# A minibinder against a Brevibacillus tail-collar fiber protein

The binder covers an exposed strand edge of the Brevibacillus tail-collar fiber protein, where acidic side chains lie among hydrophobic ones. Its single strand pairs with this edge, and its three helices contact the surrounding surface.

Target sequence: MAQITTLHARNSYAKALGGDGSFPRVVSLAFGDGGHDPSNVTKDKPIPATQTDLFRRVATLPVEGKSYPADGVVRFSVKLIRDKIPGNAFSEAAIVDDQGKALAIQTFGLKTISPNEEFYYDWEELI

Starting binder, 64 residues: RRVLRMRFMSAIIGLRILRENGGDIAAARKAYLALRKRLFGDDEDDDEDTFADIDAVFRQYAAA

A model of the two together, with the target as the first chain:
Amino acid sequence: MAQITTLHARNSYAKALGGDGSFPRVVSLAFGDGGHDPSNVTKDKPIPATQTDLFRRVATLPVEGKSYPADGVVRFSVKLIRDKIPGNAFSEAAIVDDQGKALAIQTFGLKTISPNEEFYYDWEELI
Amino acid sequence: RRVLRMRFMSAIIGLRILRENGGDIAAARKAYLALRKRLFGDDEDDDEDTFADIDAVFRQYAAA
């Protein structure tokens, strides 16, 4: 699994700490099917540190749950069902702020959603 | 019902752990896993992706 904190997020955090901006607010999770190696779907592919969005975004879902399960940790949750994810598969995810920009991106091996499956996706951000 | 819980190591905590361990990736991984155990206890997560290559994340931070 590969992951980055985007430059947008890092710059926004720096400005917020300096008093010249606010921390971005996460409003949605984005999902895509471009995060796996096309020649081997069980493998993630590398993410350039300058990447600004998913490789192939297919869905953007509003955050359904938010909690703080431990110190320095925030959890964002969405329920995934086949009807919410075009193609019924995904290999990448991002947390997206209220400007529509990705703050962080993960890639992983392709995951498919079976019929009648309820697939919960919890993003836990450790700071 | 299936739960995928992805624990994301932000650049803030990841770079701090890496520097605290002198850039030693194996030591950084051990420190990160100890932090996760302290924060979440012996939280078992049977999702195969929760133990994704932590060393690859630290190598990415070390190259930055």

All structures and binding effects here come from a model, and none has been measured. Each candidate adds one mutation to the running best and replaces it only if it ranks higher.

## M9N

What happens when the binder's strand residue Met9 becomes asparagine? Predicted affinity decreases. Met9 hydrogen-bonds to target Gln3 through its backbone, which asparagine could also do. The candidate cannot be placed reliably, so the cause remains open.

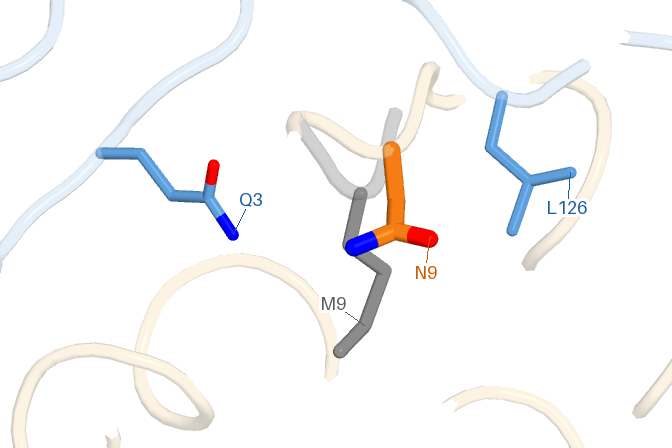
M9N near target Gln3 and Leu126, with the old side chain gray, the new one orange and target residues blue. Dashes in these pictures mark polar contacts in a single prediction; the discussion ignores those that don't recur across predictions.

## Q60L

How does leucine fare in place of Gln60, in the binder's third helix? The predicted effect is negative. Gln60 hydrogen-bonds to the backbone of target Ile47. Leucine's side chain cannot, but with the new pose uncertain, that need not be the reason.

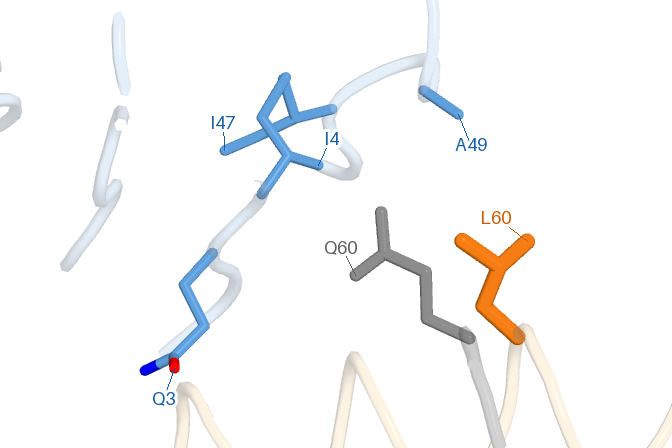
Q60L overlaid on the earlier pose, near target Gln3, Ile47 and Ala49.

## F8P

What does proline do in place of the binder's strand residue Phe8? Predicted affinity is about the same. Phe8 rests against target residues including Ala104 and Trp123, and pairs with the backbone of Glu124 and Leu126. Proline lacks the amide hydrogen used in strand pairing, and its unresolved pose leaves the tie unexplained.

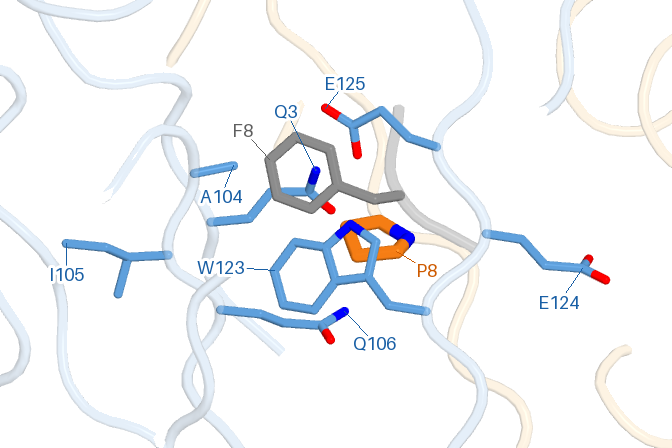
F8P among target Gln3, Ala104, Trp123 and Glu125.

## R2F

What if Arg2, early in the binder's strand, becomes phenylalanine? The predicted effect is neutral. The salt bridge to target Glu117 and hydrogen bonds to Thr112 and Glu118 disappear, while packing against Phe119 and backbone pairing with Tyr120 remain. The lost bonds appear dispensable.

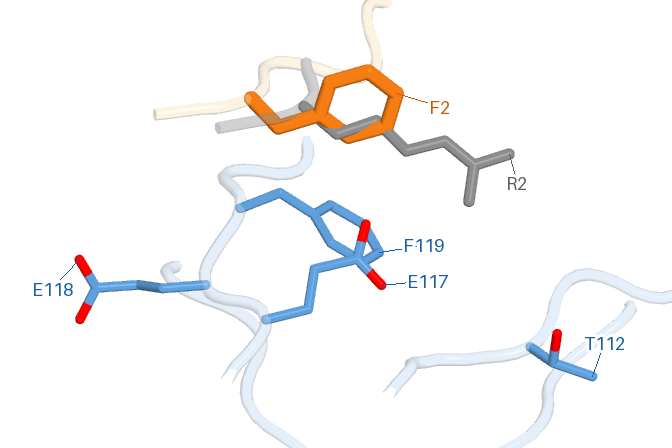
R2F beside target Thr112, Glu117, Glu118 and Phe119.

## F40Y

Does tyrosine in place of Phe40, in the binder's second helix, matter? By the model, binding is about as likely. Both rings contact target Val73, but tyrosine trades packing against Glu124 and Leu126 for a hydrogen bond to Glu124, perhaps an even exchange.

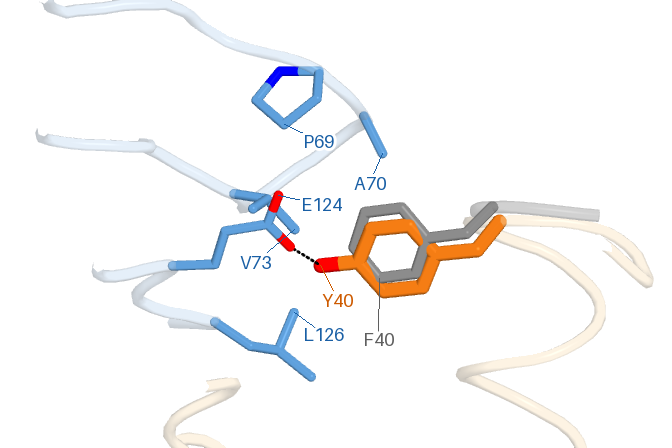
F40Y near target Val73, Glu124 and Leu126.

## I13V

What comes of shortening Ile13, in the binder's first helix, to valine? Predicted affinity hardly moves. Isoleucine lies against target Leu126 and Ile127. Valine is also hydrophobic and branched, but the model cannot say reliably where this candidate sits.

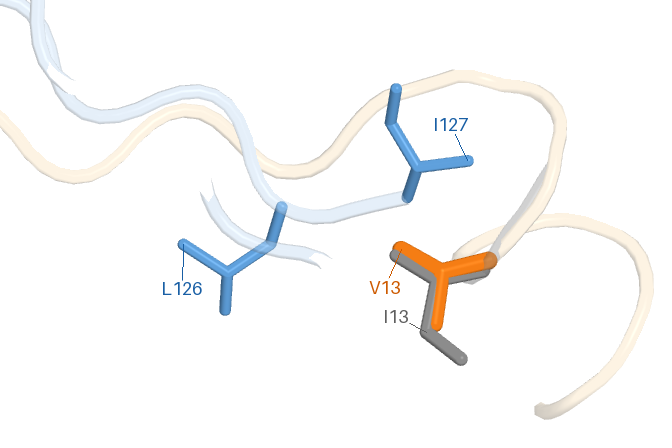
I13V beside target Leu126 and Ile127.

## Q60S

How does serine compare with the binder's Gln60? The predicted effect is neutral. Serine gives up the hydrogen bond to target Ile47 and only grazes Gln3. Losing that bond therefore seems insufficient to explain the leucine result, and a polar side chain may simply suit this spot better.

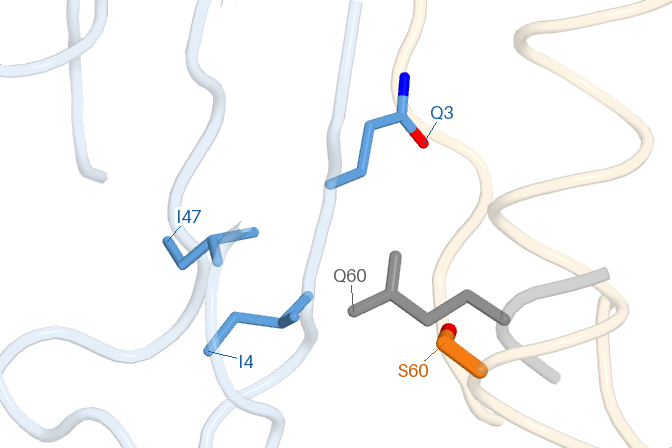
Q60S near target Gln3, Ile4 and Ile47.

## R2V

And valine in place of the binder's Arg2? Predicted affinity stays level. Valine replaces the salt bridge to target Glu117 with packing and loses the Thr112 bond, while keeping the Phe119 contact and strand pairing. Binder Arg7 gains a backbone hydrogen bond to target Gln106. Again, the charge seems unnecessary.

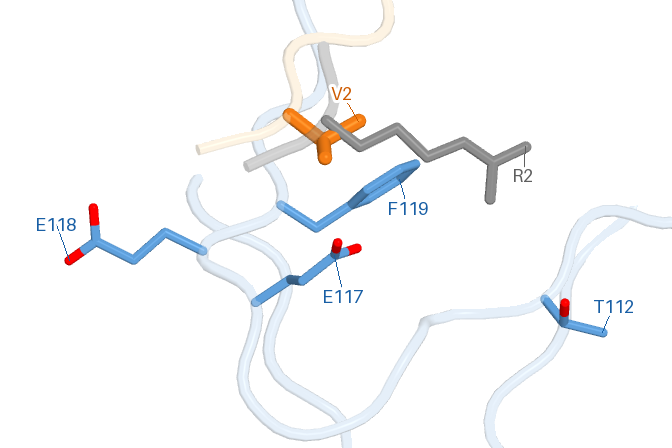
R2V with target Thr112, Glu117, Glu118 and Phe119.

## S10N

What follows when Ser10, in the loop after the binder's strand, becomes asparagine? This candidate is less likely to bind, by the model. Serine hydrogen-bonds to the backbone of target Leu126 through both its backbone and its hydroxyl. Asparagine may be too long for that arrangement, though no dependable pose confirms it.

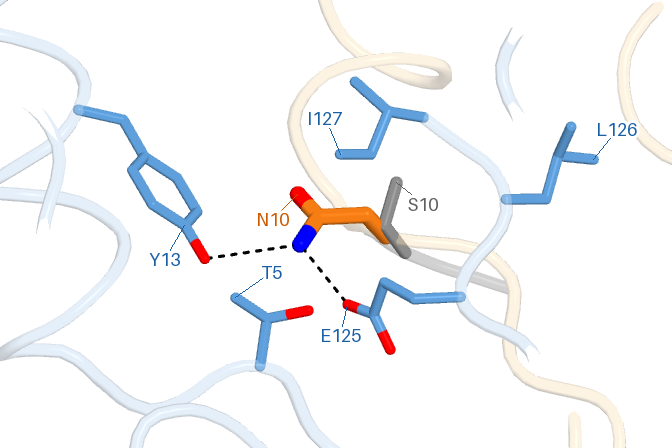
S10N near target Glu125, Leu126 and Ile127.

## V57M

What does methionine do in place of Val57, in the binder's third helix? Predicted affinity is essentially unchanged. Either side chain touches target Gln3, so the extra length finds no new partner. Binder Asp53 also comes near the like-charged target Asp44.

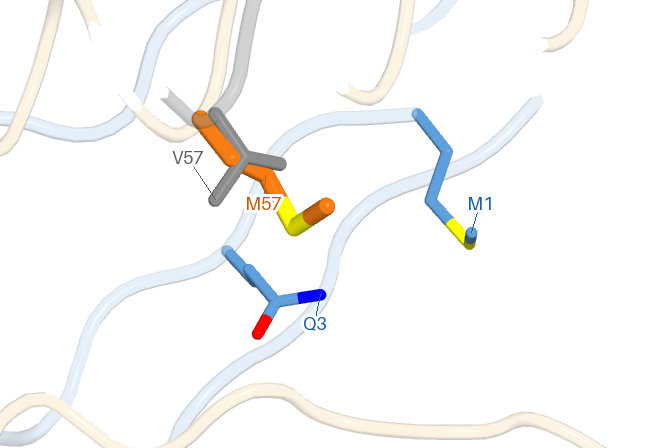
V57M beside target Met1 and Gln3.

## I13L

How does leucine compare with the binder's Ile13? Predicted affinity increases, and I13L enters the running best. Leucine meets the same target residues, Leu126 and Ile127, so its shape or greater preference for helices may be responsible. Elsewhere, binder Val3 gains contact with target Asp122, and binder Arg2 loses backbone pairing with target Glu118.

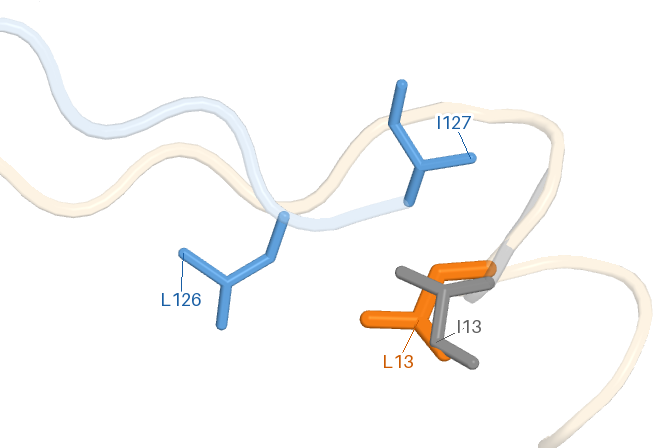
I13L with target Leu126 and Ile127.

## L13G

What if the binder's new Leu13 becomes glycine? The predicted effect is negative, so leucine stays. No side chain remains to cover target Leu126 and Ile127, and the pose is uncertain. Lost packing and a more flexible helix are both plausible causes.

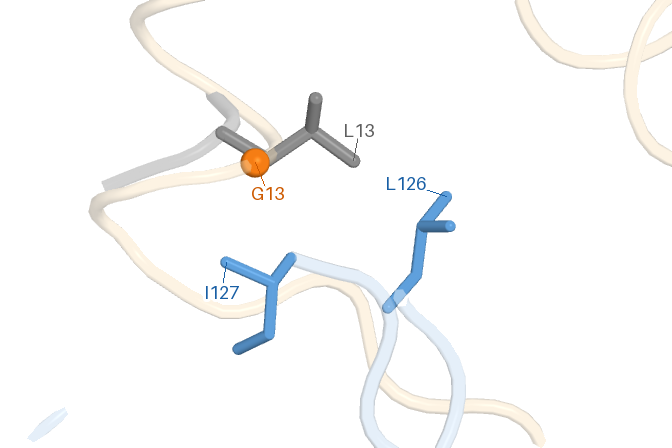
L13G near target Leu126 and Ile127.

## L39I

How does isoleucine fare in place of Leu39, in the binder's second helix? By the model, binding becomes less likely. Leucine sits against target Ala70 and Asp71, whereas isoleucine only brushes these and Val73. Binder Arg2 regains hydrogen bonds, but binder Val3 leaves target Asp122. Looser packing may account for the decline.

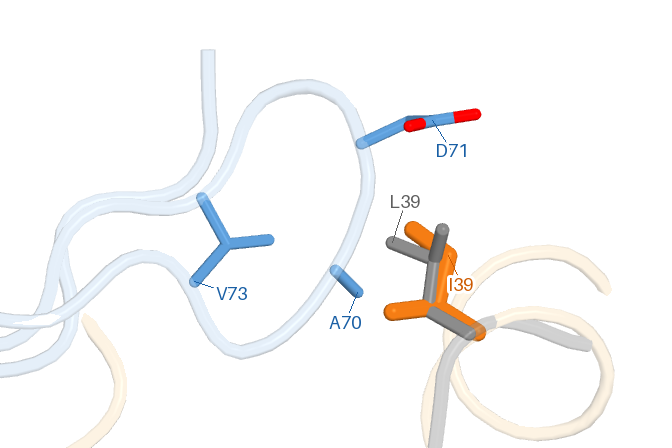
L39I beside target Ala70, Asp71 and Val73.

## D49I

What happens when the binder's loop residue Asp49 becomes isoleucine? The predicted effect is positive, and D49I is carried forward. Aspartate has no stable target contact and isoleucine merely skims Gln3, so direct contacts explain little.

The benefit may be indirect. Binder Arg2 and Arg7 gain backbone hydrogen bonds to target Glu118 and Gln106, respectively, although binder Gln60 loses its bond to target Ile47 and binder Asp53 approaches target Asp44.

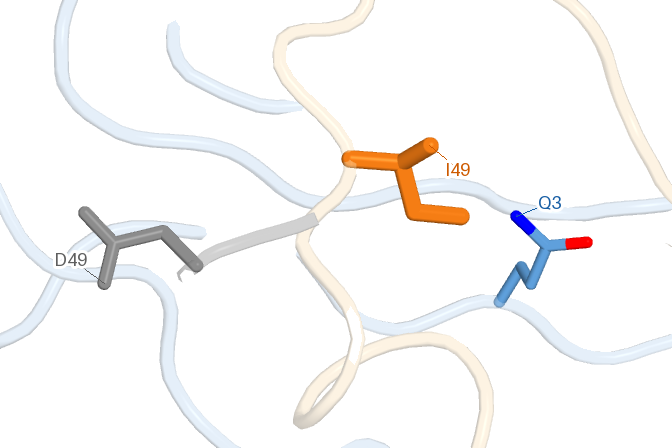
D49I near target Gln3, with the earlier binder overlaid on the candidate's pose.

## R2H

What does histidine do in place of the binder's Arg2? Predicted affinity increases, and R2H joins the running best. Histidine keeps contact with target Phe119 and pairing with Tyr120, while losing the Glu117 salt bridge and Glu118 pairing. Phenylalanine makes the same contacts without benefit in the starting binder, so they do not explain the gain.

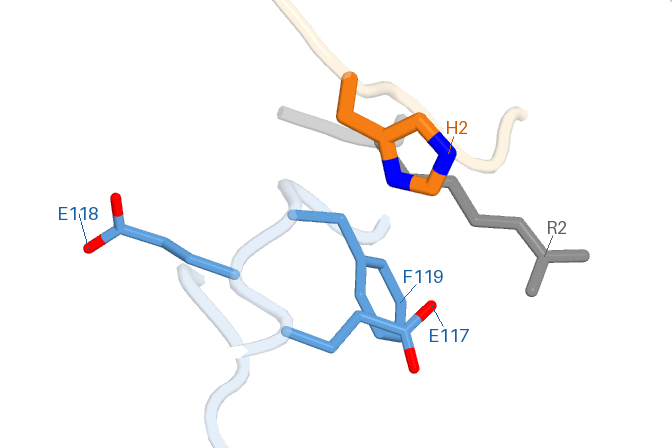
R2H beside target Glu117, Glu118 and Phe119.

## Y32R

What comes of replacing Tyr32, in the binder's second helix, with arginine? The candidate is far less likely to bind, by the model. Tyrosine leans on target Leu126, and with arginine no trustworthy pose emerges. A charged group probably suits this hydrophobic spot poorly.

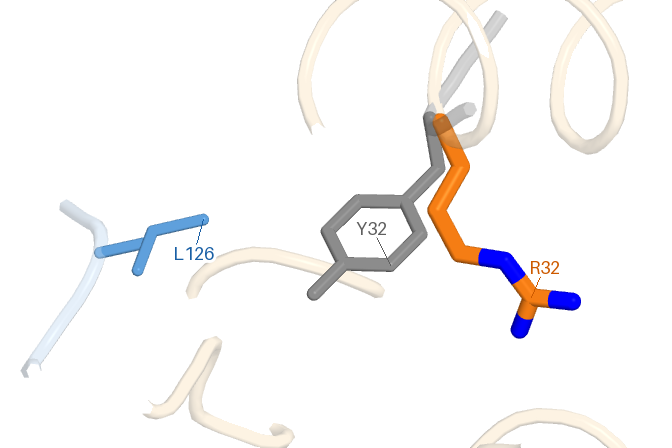
Y32R overlaid on the earlier pose, beside target Leu126.

## F8H

How does histidine compare with the binder's Phe8? The predicted effect is positive, and F8H is kept. The smaller ring still contacts target Gln3, Ala104, Trp123 and Glu125, and exchanges packing against Ile4 and Gln106 for hydrogen bonds to Glu125 and the Ile4 backbone. A polar ring may better match this partly polar pocket. Binder Arg7 also gains a backbone bond to target Gln3, and binder Gln60 recovers its bond to target Ile47.

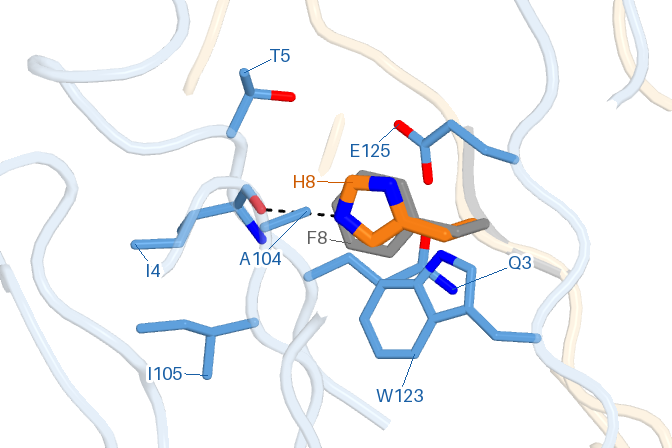
F8H among target Gln3, Ile4, Ala104, Trp123 and Glu125.

## R5A

What if Arg5, midway along the binder's strand, becomes alanine? Predicted affinity decreases sharply. Arginine forms salt bridges with target Asp122 and Glu124, whereas alanine scarcely reaches Asp122. Binder Asp47 also loses contact with target Met1. Arginine's bridges and packing apparently outweigh any repulsion from nearby target Arg75.

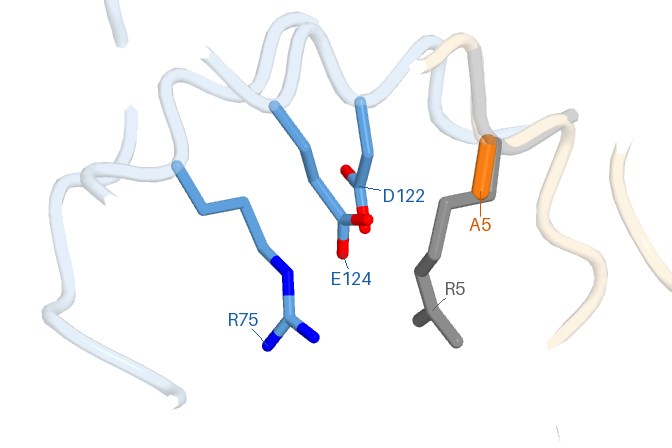
R5A near target Arg75, Asp122 and Glu124.

## V3Y

Does tyrosine in place of the binder's strand residue Val3 make a difference? The predicted effect is neutral, so valine stays. Packing shifts from target Asp122 to Tyr120. Binder Arg7 gains a backbone bond to target Gln106 while binder Met6 leaves target Met1, and these changes may cancel.

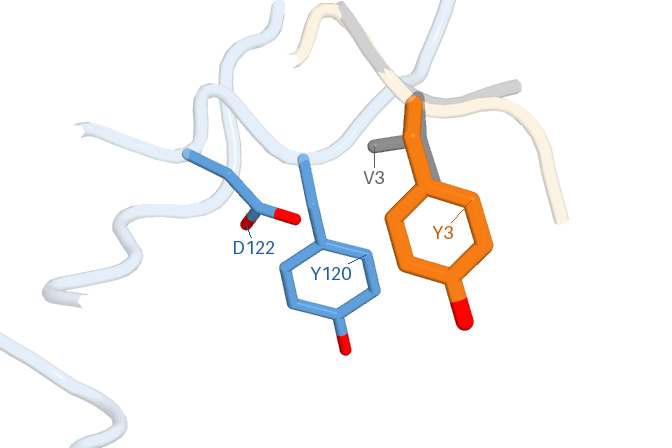
V3Y with target Tyr120 and Asp122.

## R2H, F8H, I13L and D49I together

The overall best carries these four mutations. It has a confidently modelled interface and is predicted to be far more likely to bind than the starting design.

Final sequence: RHVLRMRHMSAILGLRILRENGGDIAAARKAYLALRKRLFGDDEDDDEITFADIDAVFRQYAAA

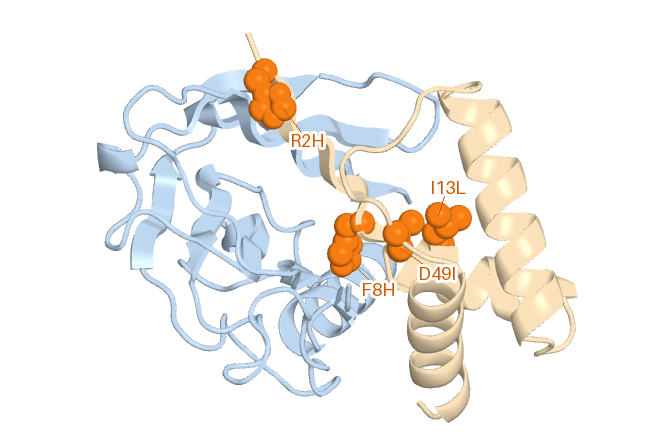
The whole complex, with the target pale blue, the binder pale orange and the side chains of R2H, F8H, I13L and D49I as orange spheres.

## What this target wants from a binder

The predictions favor a binder strand whose positions 2, 4, 6 and 8 pair with the target's backbone from Tyr120 to Leu126, with hydrophobic binder Leu4 and Met6 covering target aromatics such as Tyr121. They favor arginine at binder position 5, facing target Asp122 and Glu124, a hydrogen-bonding histidine at 8 and a compact serine at 10. Histidine at 2 and isoleucine at 49 are also preferred, for less clear reasons.

In the binder's helices, the model favors Leu13, Tyr32 and an aromatic ring at 40 around target Leu126 and Val73, with Leu39 against target Ala70. It argues against trimming binder position 5 to alanine or 13 to glycine, and against arginine at 32, isoleucine at 39, asparagine at 9 or 10, and leucine at 60.